Side-chain replacements in a nanobody against a GntR family regulator

The target is a GntR family transcriptional regulator from Bacillota, possibly a single domain of it.

Target sequence: MEYIDNIPIYLQIKEILYHKIITHEYELGSQLPSVRQLAVLFSANSNTVQKSLKEMTEEKIIITQRGKGNFVTTDGDVIDRLRSQIVKNTLDETYDKLHALKMNDNEIIASFINYVKERTNYHE

Starting nanobody, numbered sequentially along the chain: QVQLQESGGGLVQAGGSLRLSCAASRSISAFKLINWYRQPPGMQRELVATITSFGRANYADSVKGRFTISRDRARNTVYLQMNSLKPEDTGVYYCNAIRWFLATGQSYDYWGQGTQVTVSS

Computed backbone of the complex, before any changes:
Amino acid sequence: MEYIDNIPIYLQIKEILYHKIITHEYELGSQLPSVRQLAVLFSANSNTVQKSLKEMTEEKIIITQRGKGNFVTTDGDVIDRLRSQIVKNTLDETYDKLHALKMNDNEIIASFINYVKERTNYHE
Amino acid sequence: QVQLQESGGGLVQAGGSLRLSCAASRSISAFKLINWYRQPPGMQRELVATITSFGRANYADSVKGRFTISRDRARNTVYLQMNSLKPEDTGVYYCNAIRWFLATGQSYDYWGQGTQVTVSS
């Protein structure tokens, strides 16, 4: 696991867990790996993993049950909002990169429409 | 490309309040972390408050309970509400915004010019 320098590791762990949840690698209501297992998976100390999970519990994305572990929320609306936020962040990144190539908004829109049409028609 | 502009600093008596603003030239939703730092006279710059793109705030112990960081997506601005100000809060306050992309390993770090806060006894 390789982390970006100068970004708190617990925030990067949160981002990884968000993606695993919104892609259904961790399903709604399912039990997450233990703190110890996540510490091994992320090559991070348990305190850092615990901080990530504590914050996600306060965000209502994770439900912590003492003696039983951590679970993904059963509240699909919470996860839908999380997914929308991450999609928006991805769109912002793409927009900035295309704008840096001097594409105006109309050119960006047309390029995405054409790109999606091409991919949708690809079936072989 | 991205510009951050702080405002709202000034001279205030101890016990008073100030509200700092950090306005971004682009959407603040692109930044995963927005921070307020301060640099007291003759000292190193220090972290004061942090807010994530999902609205979670964290504070330095020295300002907990007195300062509140918040964001306004509609105005593309992050605020630092500073109450019960002390002379020790004197310094230049800087807005810092960070975006990163785990898939590429890239990060981008932007700083404002700073705004002076002076708290007199």

All structures here are computer models, and all binding outcomes are predictions drawn from them rather than measurements.

1. In the binder's CDR2, Phe54 rests on target Tyr18, Leu82 and Gln85, while Arg56 forms salt bridges with target Glu55, Glu58 and Glu59. Would passing over F54V with R56H mean missing a better binder? Prediction: Yes, it binds better. Val54 keeps target Tyr18 and Gln85, and His56 touches the same glutamates, hydrogen bonding to Glu59. Removing a positive charge near target Lys14 may help, though neither replacement is tested alone. This becomes the template, the best design so far and the base for further changes.

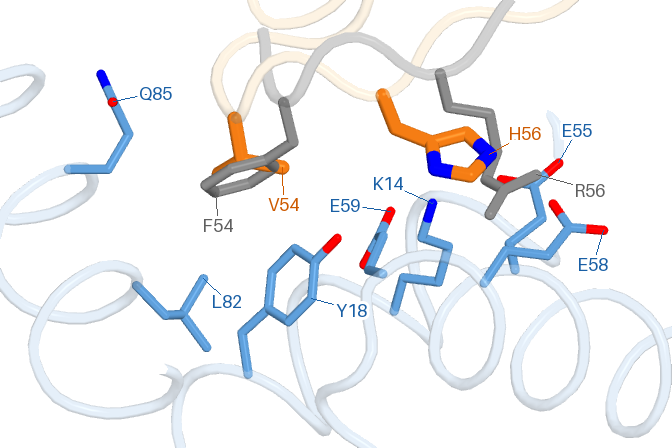
R56H and F54V near target Lys14, Tyr18, Glu59 and Gln85, with old side chains gray, new ones orange and target residues blue. In every panel, a dashed line is a polar contact in that particular model; the description keeps to bonds found in a majority of the models.

2. Binder His56 lies against those glutamates, and Gly105 in CDR3 grazes target Ile4. Good or bad for binding: H56W with G105M? Prediction: Bad. Met105 reaches target Glu2, Tyr3 and Ile4, but Trp56 retains only Glu59, without the hydrogen bond. The indole may be too bulky here.

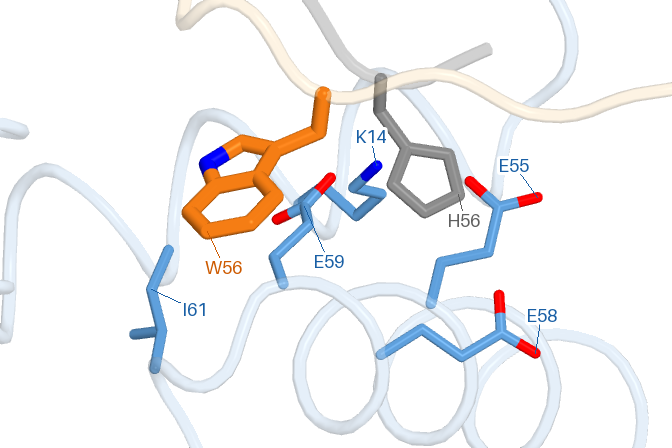
H56W beside target Glu55, Glu58, Glu59 and Ile61.

3. Binder Asn58 hydrogen bonds to target Glu55, Phe101 brushes target Ile4 and Glu93, and Gly105 skims that same isoleucine. Is the N58Q, F101R, G105P variant a better binder than the template? Prediction: No, it is far poorer. The model cannot place it reliably. Proline might distort CDR3, but there are no contacts to check that against.

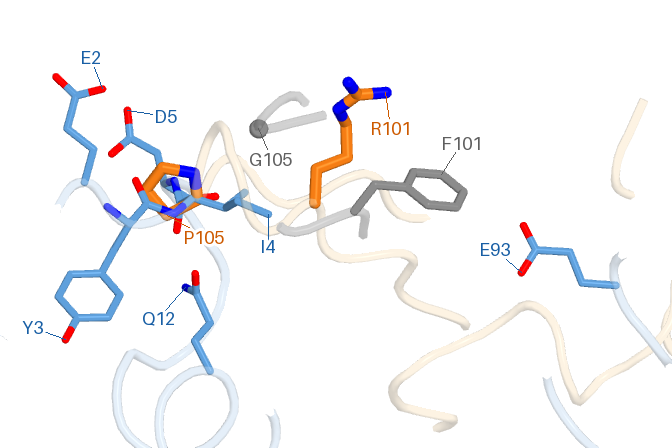
F101R and G105P overlaid on the template's pose, near target Ile4 and Glu93.

4. Ser29 in the binder's CDR1 touches target Asn89 and hydrogen bonds to Asp92, while binder Asn58 bonds to target Glu55. Is binding better after S29H and N58D, or not? Prediction: No, it is worse. His29 only grazes target Gln85 and Asp92, and Asp58 has no lasting partner. Histidine may fit poorly in serine's space, and the acidic patch may repel aspartate.

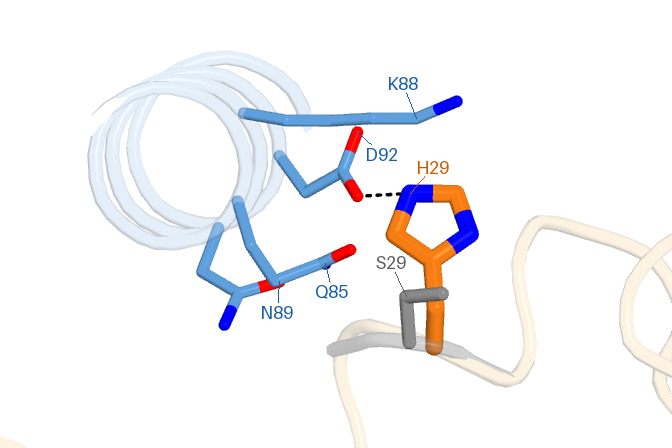
S29H near target Gln85, Asn89 and Asp92, with the template overlaid on the new pose.

5. Binder Lys32 forms a salt bridge with target Glu15. Binder Trp100 hydrogen bonds to that glutamate and covers target Ile4, Ile7 and Leu11. Would dropping K32Y with W100Y cost us a better binder? Prediction: No, binding declines sharply. No dependable complex emerges. Changing both partners of Glu15 plausibly removes an anchor.

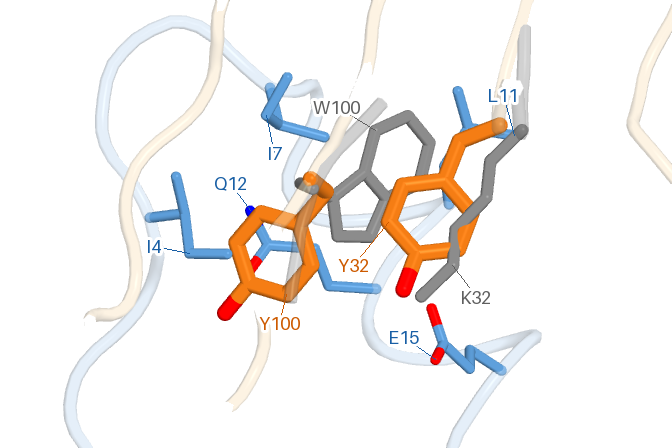
W100Y and K32Y overlaid on the template's pose, near target Ile7, Leu11 and Glu15.

6. Binder Ser27 makes a backbone hydrogen bond with target Asp96, Asn58 bonds to target Glu55, and Phe101 brushes target Ile4 and Glu93. Good or bad for binding: S27P, N58S and F101Y? Prediction: Bad. Tyr101 settles against target Glu93, but both bonds disappear, as does the one from binder His56 to target Glu59. These losses probably outweigh the added packing.

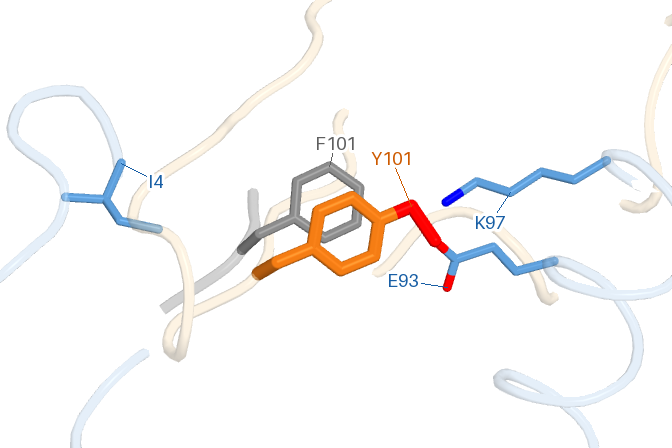
F101Y with target Ile4, Glu93 and Lys97.

7. Binder His56 still sits on target Glu55, Glu58 and Glu59, and binder Phe101 makes only glancing contact. Does the H56F, F101S variant bind better than the template? Prediction: Yes, it is the better binder. Phe56 lies against target Glu59 and Ile61, while Ser101 just brushes target Ile4. Binder Val54 gains target Leu82, and framework Arg71 and Arg73 bond to target Gln85. A nonpolar ring reaching Ile61 may seat CDR2 better, even though binder Asn58 loses its hydrogen bond. Both replacements enter the template.

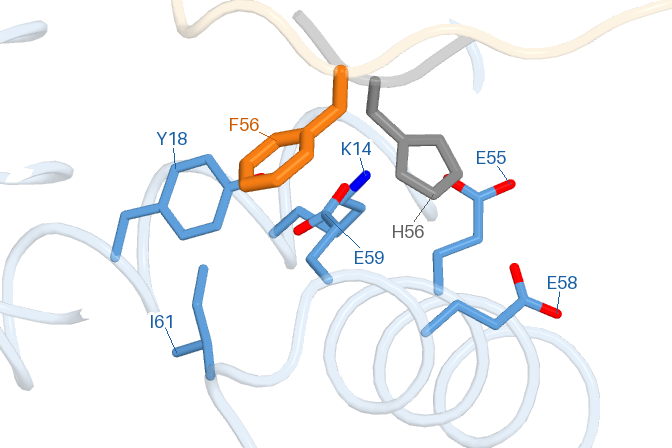
H56F among target Tyr18, Glu55, Glu59 and Ile61.

8. In the binder's CDR1, Ser27 has its backbone bond with target Asp96, and Leu33 rests on target Leu11. Is binding better after S27D and L33T? Prediction: No, it is much worse. Asp27 trades that bond for a salt bridge with target Lys88, Thr33 scarcely reaches Leu11, and binder Ser29 and Lys32 lose some packing. CDR1 seems to loosen despite the new charge pair.

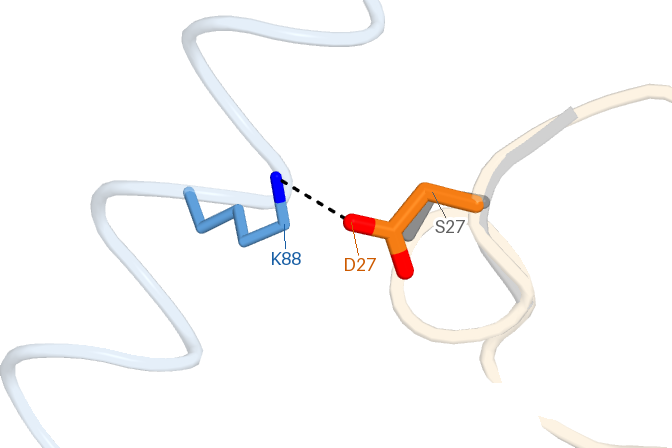
S27D beside target Lys88, with the template overlaid on the new pose.

9. Binder Ser53 hydrogen bonds to target Asn89 through backbone and side chain, Gly105 grazes target Ile4, and binder Asp109 has no stable contact. Would leaving out S53N, G105L and D109S mean missing a better binder? Prediction: Yes, this variant binds better. Asn53 keeps both bonds and adds packing against Asn89, Leu105 meets target Glu2 and Ile4, and Ser109 stays unengaged. Extra buried surface is a likely reason. All three join the template.

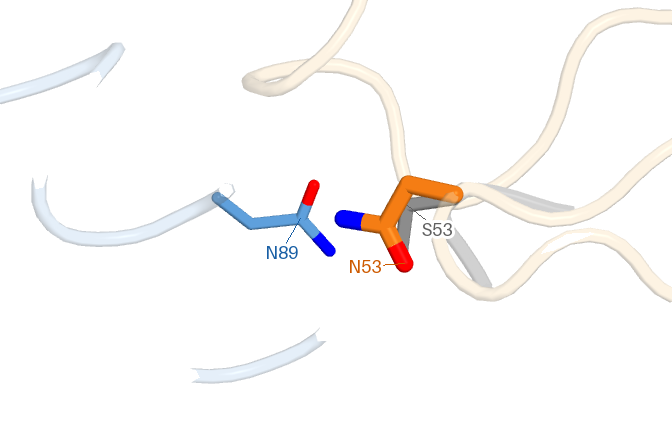
S53N beside target Asn89.

10. Binder Asn53 holds target Asn89, and Leu102 nestles among target Ile4, Gln12, Glu15 and Ile16. Good or bad for binding: N53S with L102F? Prediction: Neither, so the template stands. Ser53 keeps the hydrogen bonds and Phe102 keeps leucine's neighbors, although binder Leu105 loses target Ile4 and binder Ser107 its bond to target Asn6. The site apparently accepts a larger hydrophobic group.

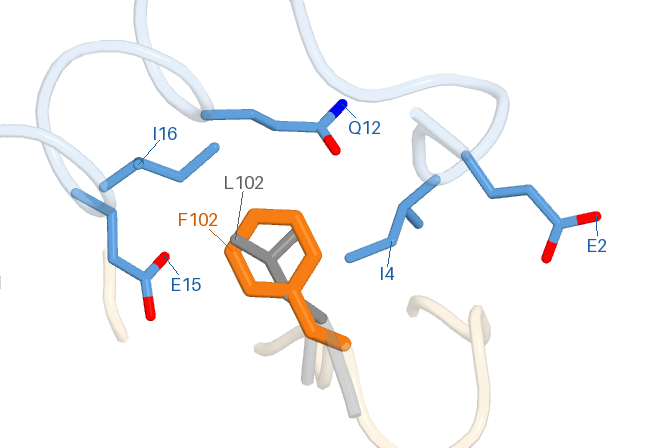
L102F among target Ile4, Gln12, Glu15 and Ile16.

11. Binder Ser27 bonds with target Asp96, and Gln106 skims target Ile4. Is the S27R, Q106R variant a better binder than the template? Prediction: No, they are on par, and the template stays. Arg27 forms salt bridges with target Asp92 and Asp96, while Arg106 remains peripheral. Lost packing at binder Ala30 and Leu33 may cancel any gain.

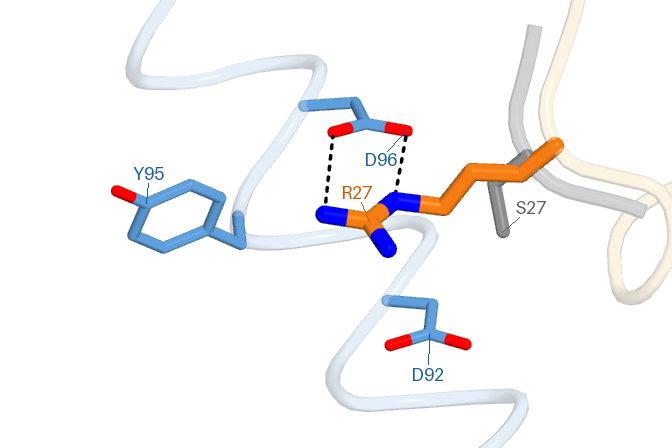
S27R near target Asp92, Tyr95 and Asp96.

12. Binder Asn53 both packs against and bonds to target Asn89, while binder Arg99 sits near the like charge of target Lys97. Does binding improve after N53Q and R99F, or not? Prediction: It gets worse. Phe99 touches target Glu93, but Gln53 loses the backbone bond and the packing, and binder Phe56 leaves target Ile61. The longer amide may nudge CDR2 out of place.

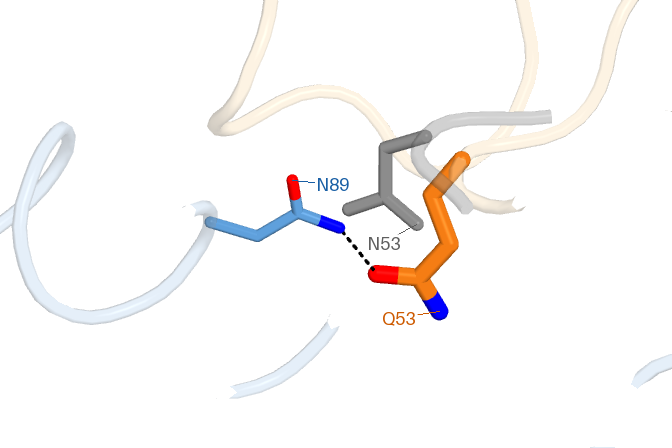
N53Q beside target Asn89.

13. Binder Ser27 bonds with target Asp96, and Trp100 spans target Ile4, Ile7, Leu11 and Glu15. Would skipping S27K with W100M mean missing a better binder? Prediction: No, binding falls steeply. The model finds no convincing arrangement. Since position 27 tolerates a positive charge in variant 11, suspicion falls on losing tryptophan's broad ring and hydrogen bond.

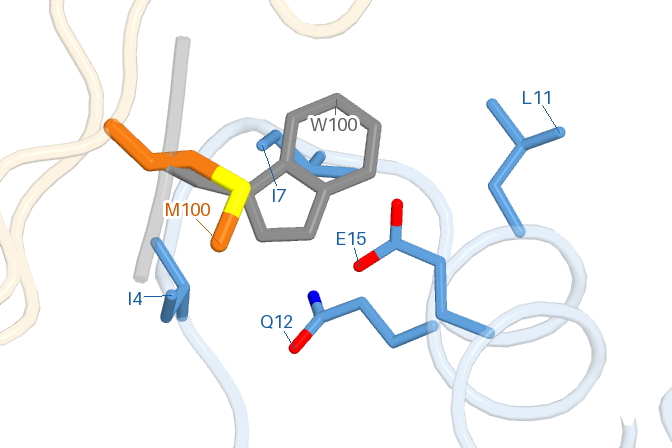
W100M with target Ile4, Ile7, Leu11 and Glu15.

14. Binder Val54 fits among target Tyr18, Leu82, Gln85 and Ile86, binder Gly55 has no regular partner, and Leu105 touches target Glu2 and Ile4. Good or bad for binding: V54I, G55D and L105K? Prediction: Bad. Ile54 and Asp55 hydrogen bond to target Gln85, and Lys105 to the backbone of target Glu2. However, Ile54 loses Ile86, and binder Asn53 gives up packing and a bond with target Asn89. The added bulk may disturb CDR2.

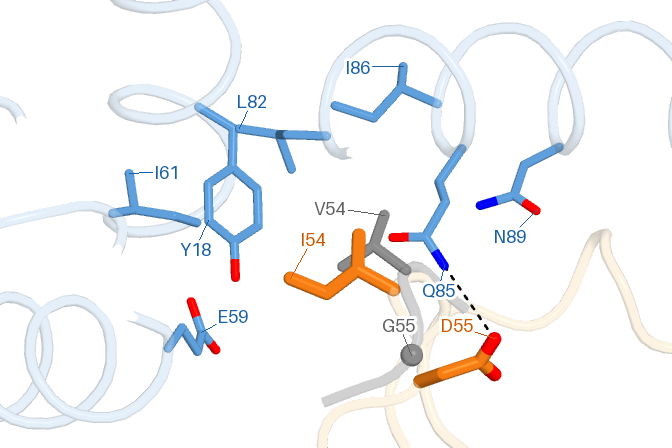
V54I and G55D near target Tyr18, Gln85, Ile86 and Asn89.

15. Binder Lys32 pairs with target Glu15, and Leu102 sits among target Ile4, Gln12, Glu15 and Ile16. Binder Ser107 bonds to target Asn6 and touches Ile7. Does the K32F, L102H, S107V variant outdo the template? Prediction: No, it is a far poorer binder. Its position on the target is uncertain. Removing a charge and a hydroxyl while making position 102 more polar could each contribute.

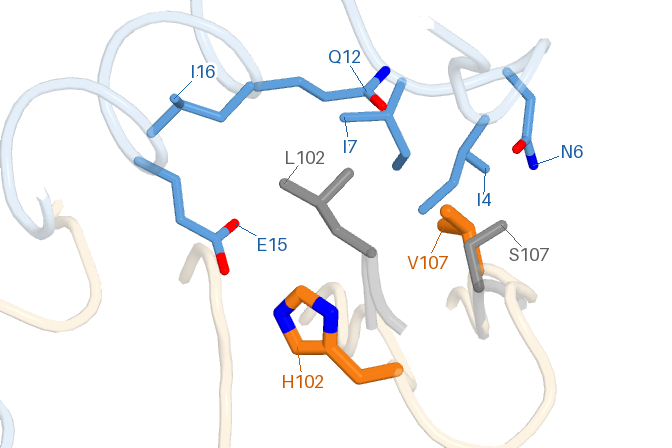
L102H and S107V overlaid on the template's pose, near target Asn6, Ile7, Glu15 and Ile16.

16. Binder Ala30 touches target Glu93, Phe56 lies on target Glu59 and Ile61, and Trp100 covers the patch around target Ile7. Is binding better after A30M, F56P and W100F? Prediction: No, it is much worse. No trustworthy complex forms in the model. Phenylalanine cannot donate tryptophan's hydrogen bond to target Glu15, and proline may bend CDR2, but the effects cannot be separated.

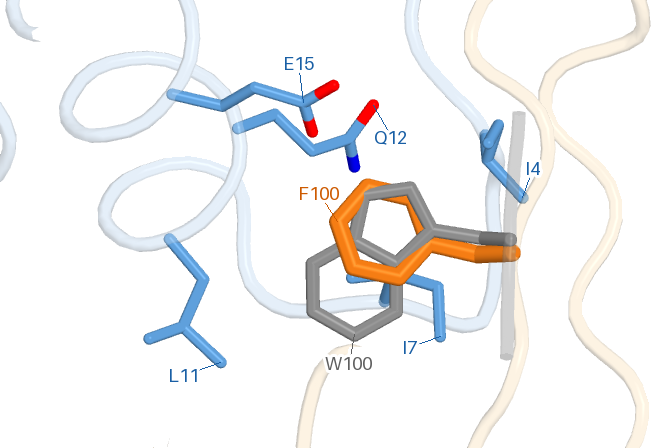
W100F overlaid on the template's pose, near target Ile4, Ile7, Leu11 and Glu15.

17. Binder Ser27 and Ser29 bond with target Asp96 and Asp92 respectively, and Val54 occupies the site by target Tyr18, Leu82 and Ile86. Would dropping S27T, S29A and V54T lose us a better binder? Prediction: No, binding declines. Thr27 keeps the backbone bond, but Ala29 loses serine's hydrogen bond. Thr54 bonds to Tyr18 and leaves its other neighbors, suggesting that a hydroxyl suits this largely nonpolar site poorly.

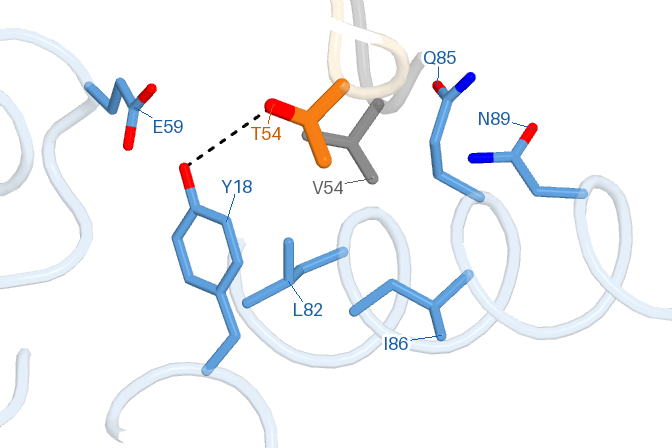
V54T among target Tyr18, Leu82, Gln85 and Ile86.

18. Binder Leu33 rests on target Leu11, and Ser101 brushes target Ile4. Good or bad for binding: L33W with S101I? Prediction: Very bad. The nanobody shifts, with Trp33 meeting target Ile7, Gln12 and Glu15 and Ile101 finding no stable partner. Binder Trp100 loses target Ile7 and Leu11, so the new indole probably crowds it out.

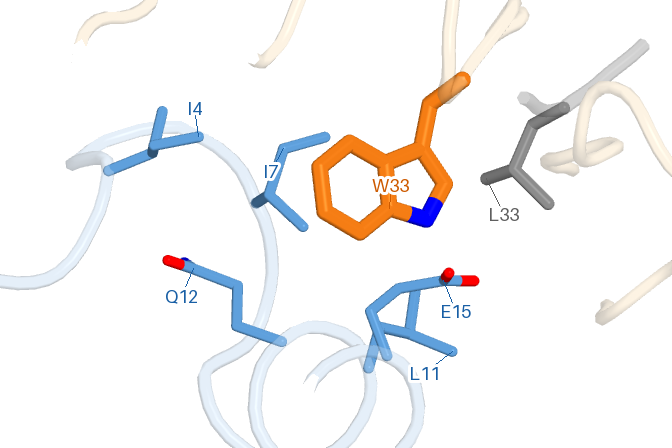
L33W near target Ile7, Leu11, Gln12 and Glu15.

The best design overall is variant 9, carrying S53N, F54V, F101S, G105L, D109S and, by way of histidine, R56F. It is predicted to bind far better than the starting nanobody, and its interface is modeled with confidence.

Final sequence: QVQLQESGGGLVQAGGSLRLSCAASRSISAFKLINWYRQPPGMQRELVATITNVGFANYADSVKGRFTISRDRARNTVYLQMNSLKPEDTGVYYCNAIRWSLATLQSYSYWGQGTQVTVSS

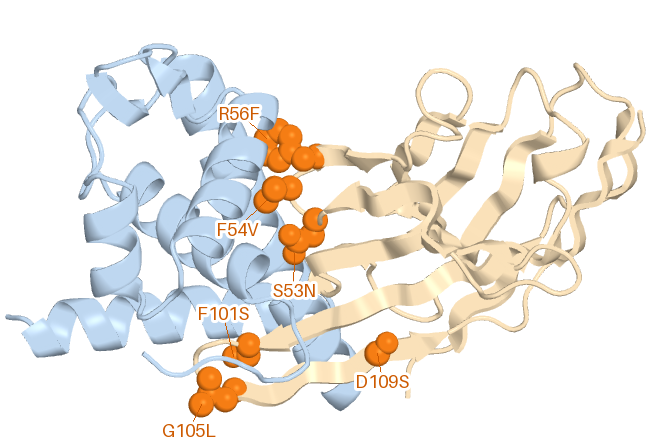
The final complex, with the target pale blue, the binder pale orange and side chains that differ from the start as orange spheres.

The predictions favor a binder that covers target Ile4, Ile7 and Leu11 with hydrophobic side chains while giving Glu15 polar partners. On the binder, that means Trp100, Lys32 and Leu33, with leucine or phenylalanine at 102, supported by Leu105 and Ser107.

In CDR2 they favor asparagine or serine at 53 for target Asn89, a compact nonpolar valine at 54, and phenylalanine at 56 against target Glu59 and Ile61. Binder Ser27, Ser29, Arg71 and Arg73 add hydrogen bonds along the target helix from Gln85 to Asp96.

Because the replacements come in groups, single-position lessons remain inferences. Still, the predictions argue against replacing binder Trp100 or Lys32, putting tryptophan or threonine at 33, introducing proline into the contact loops, or gaining a new polar contact at the expense of existing packing.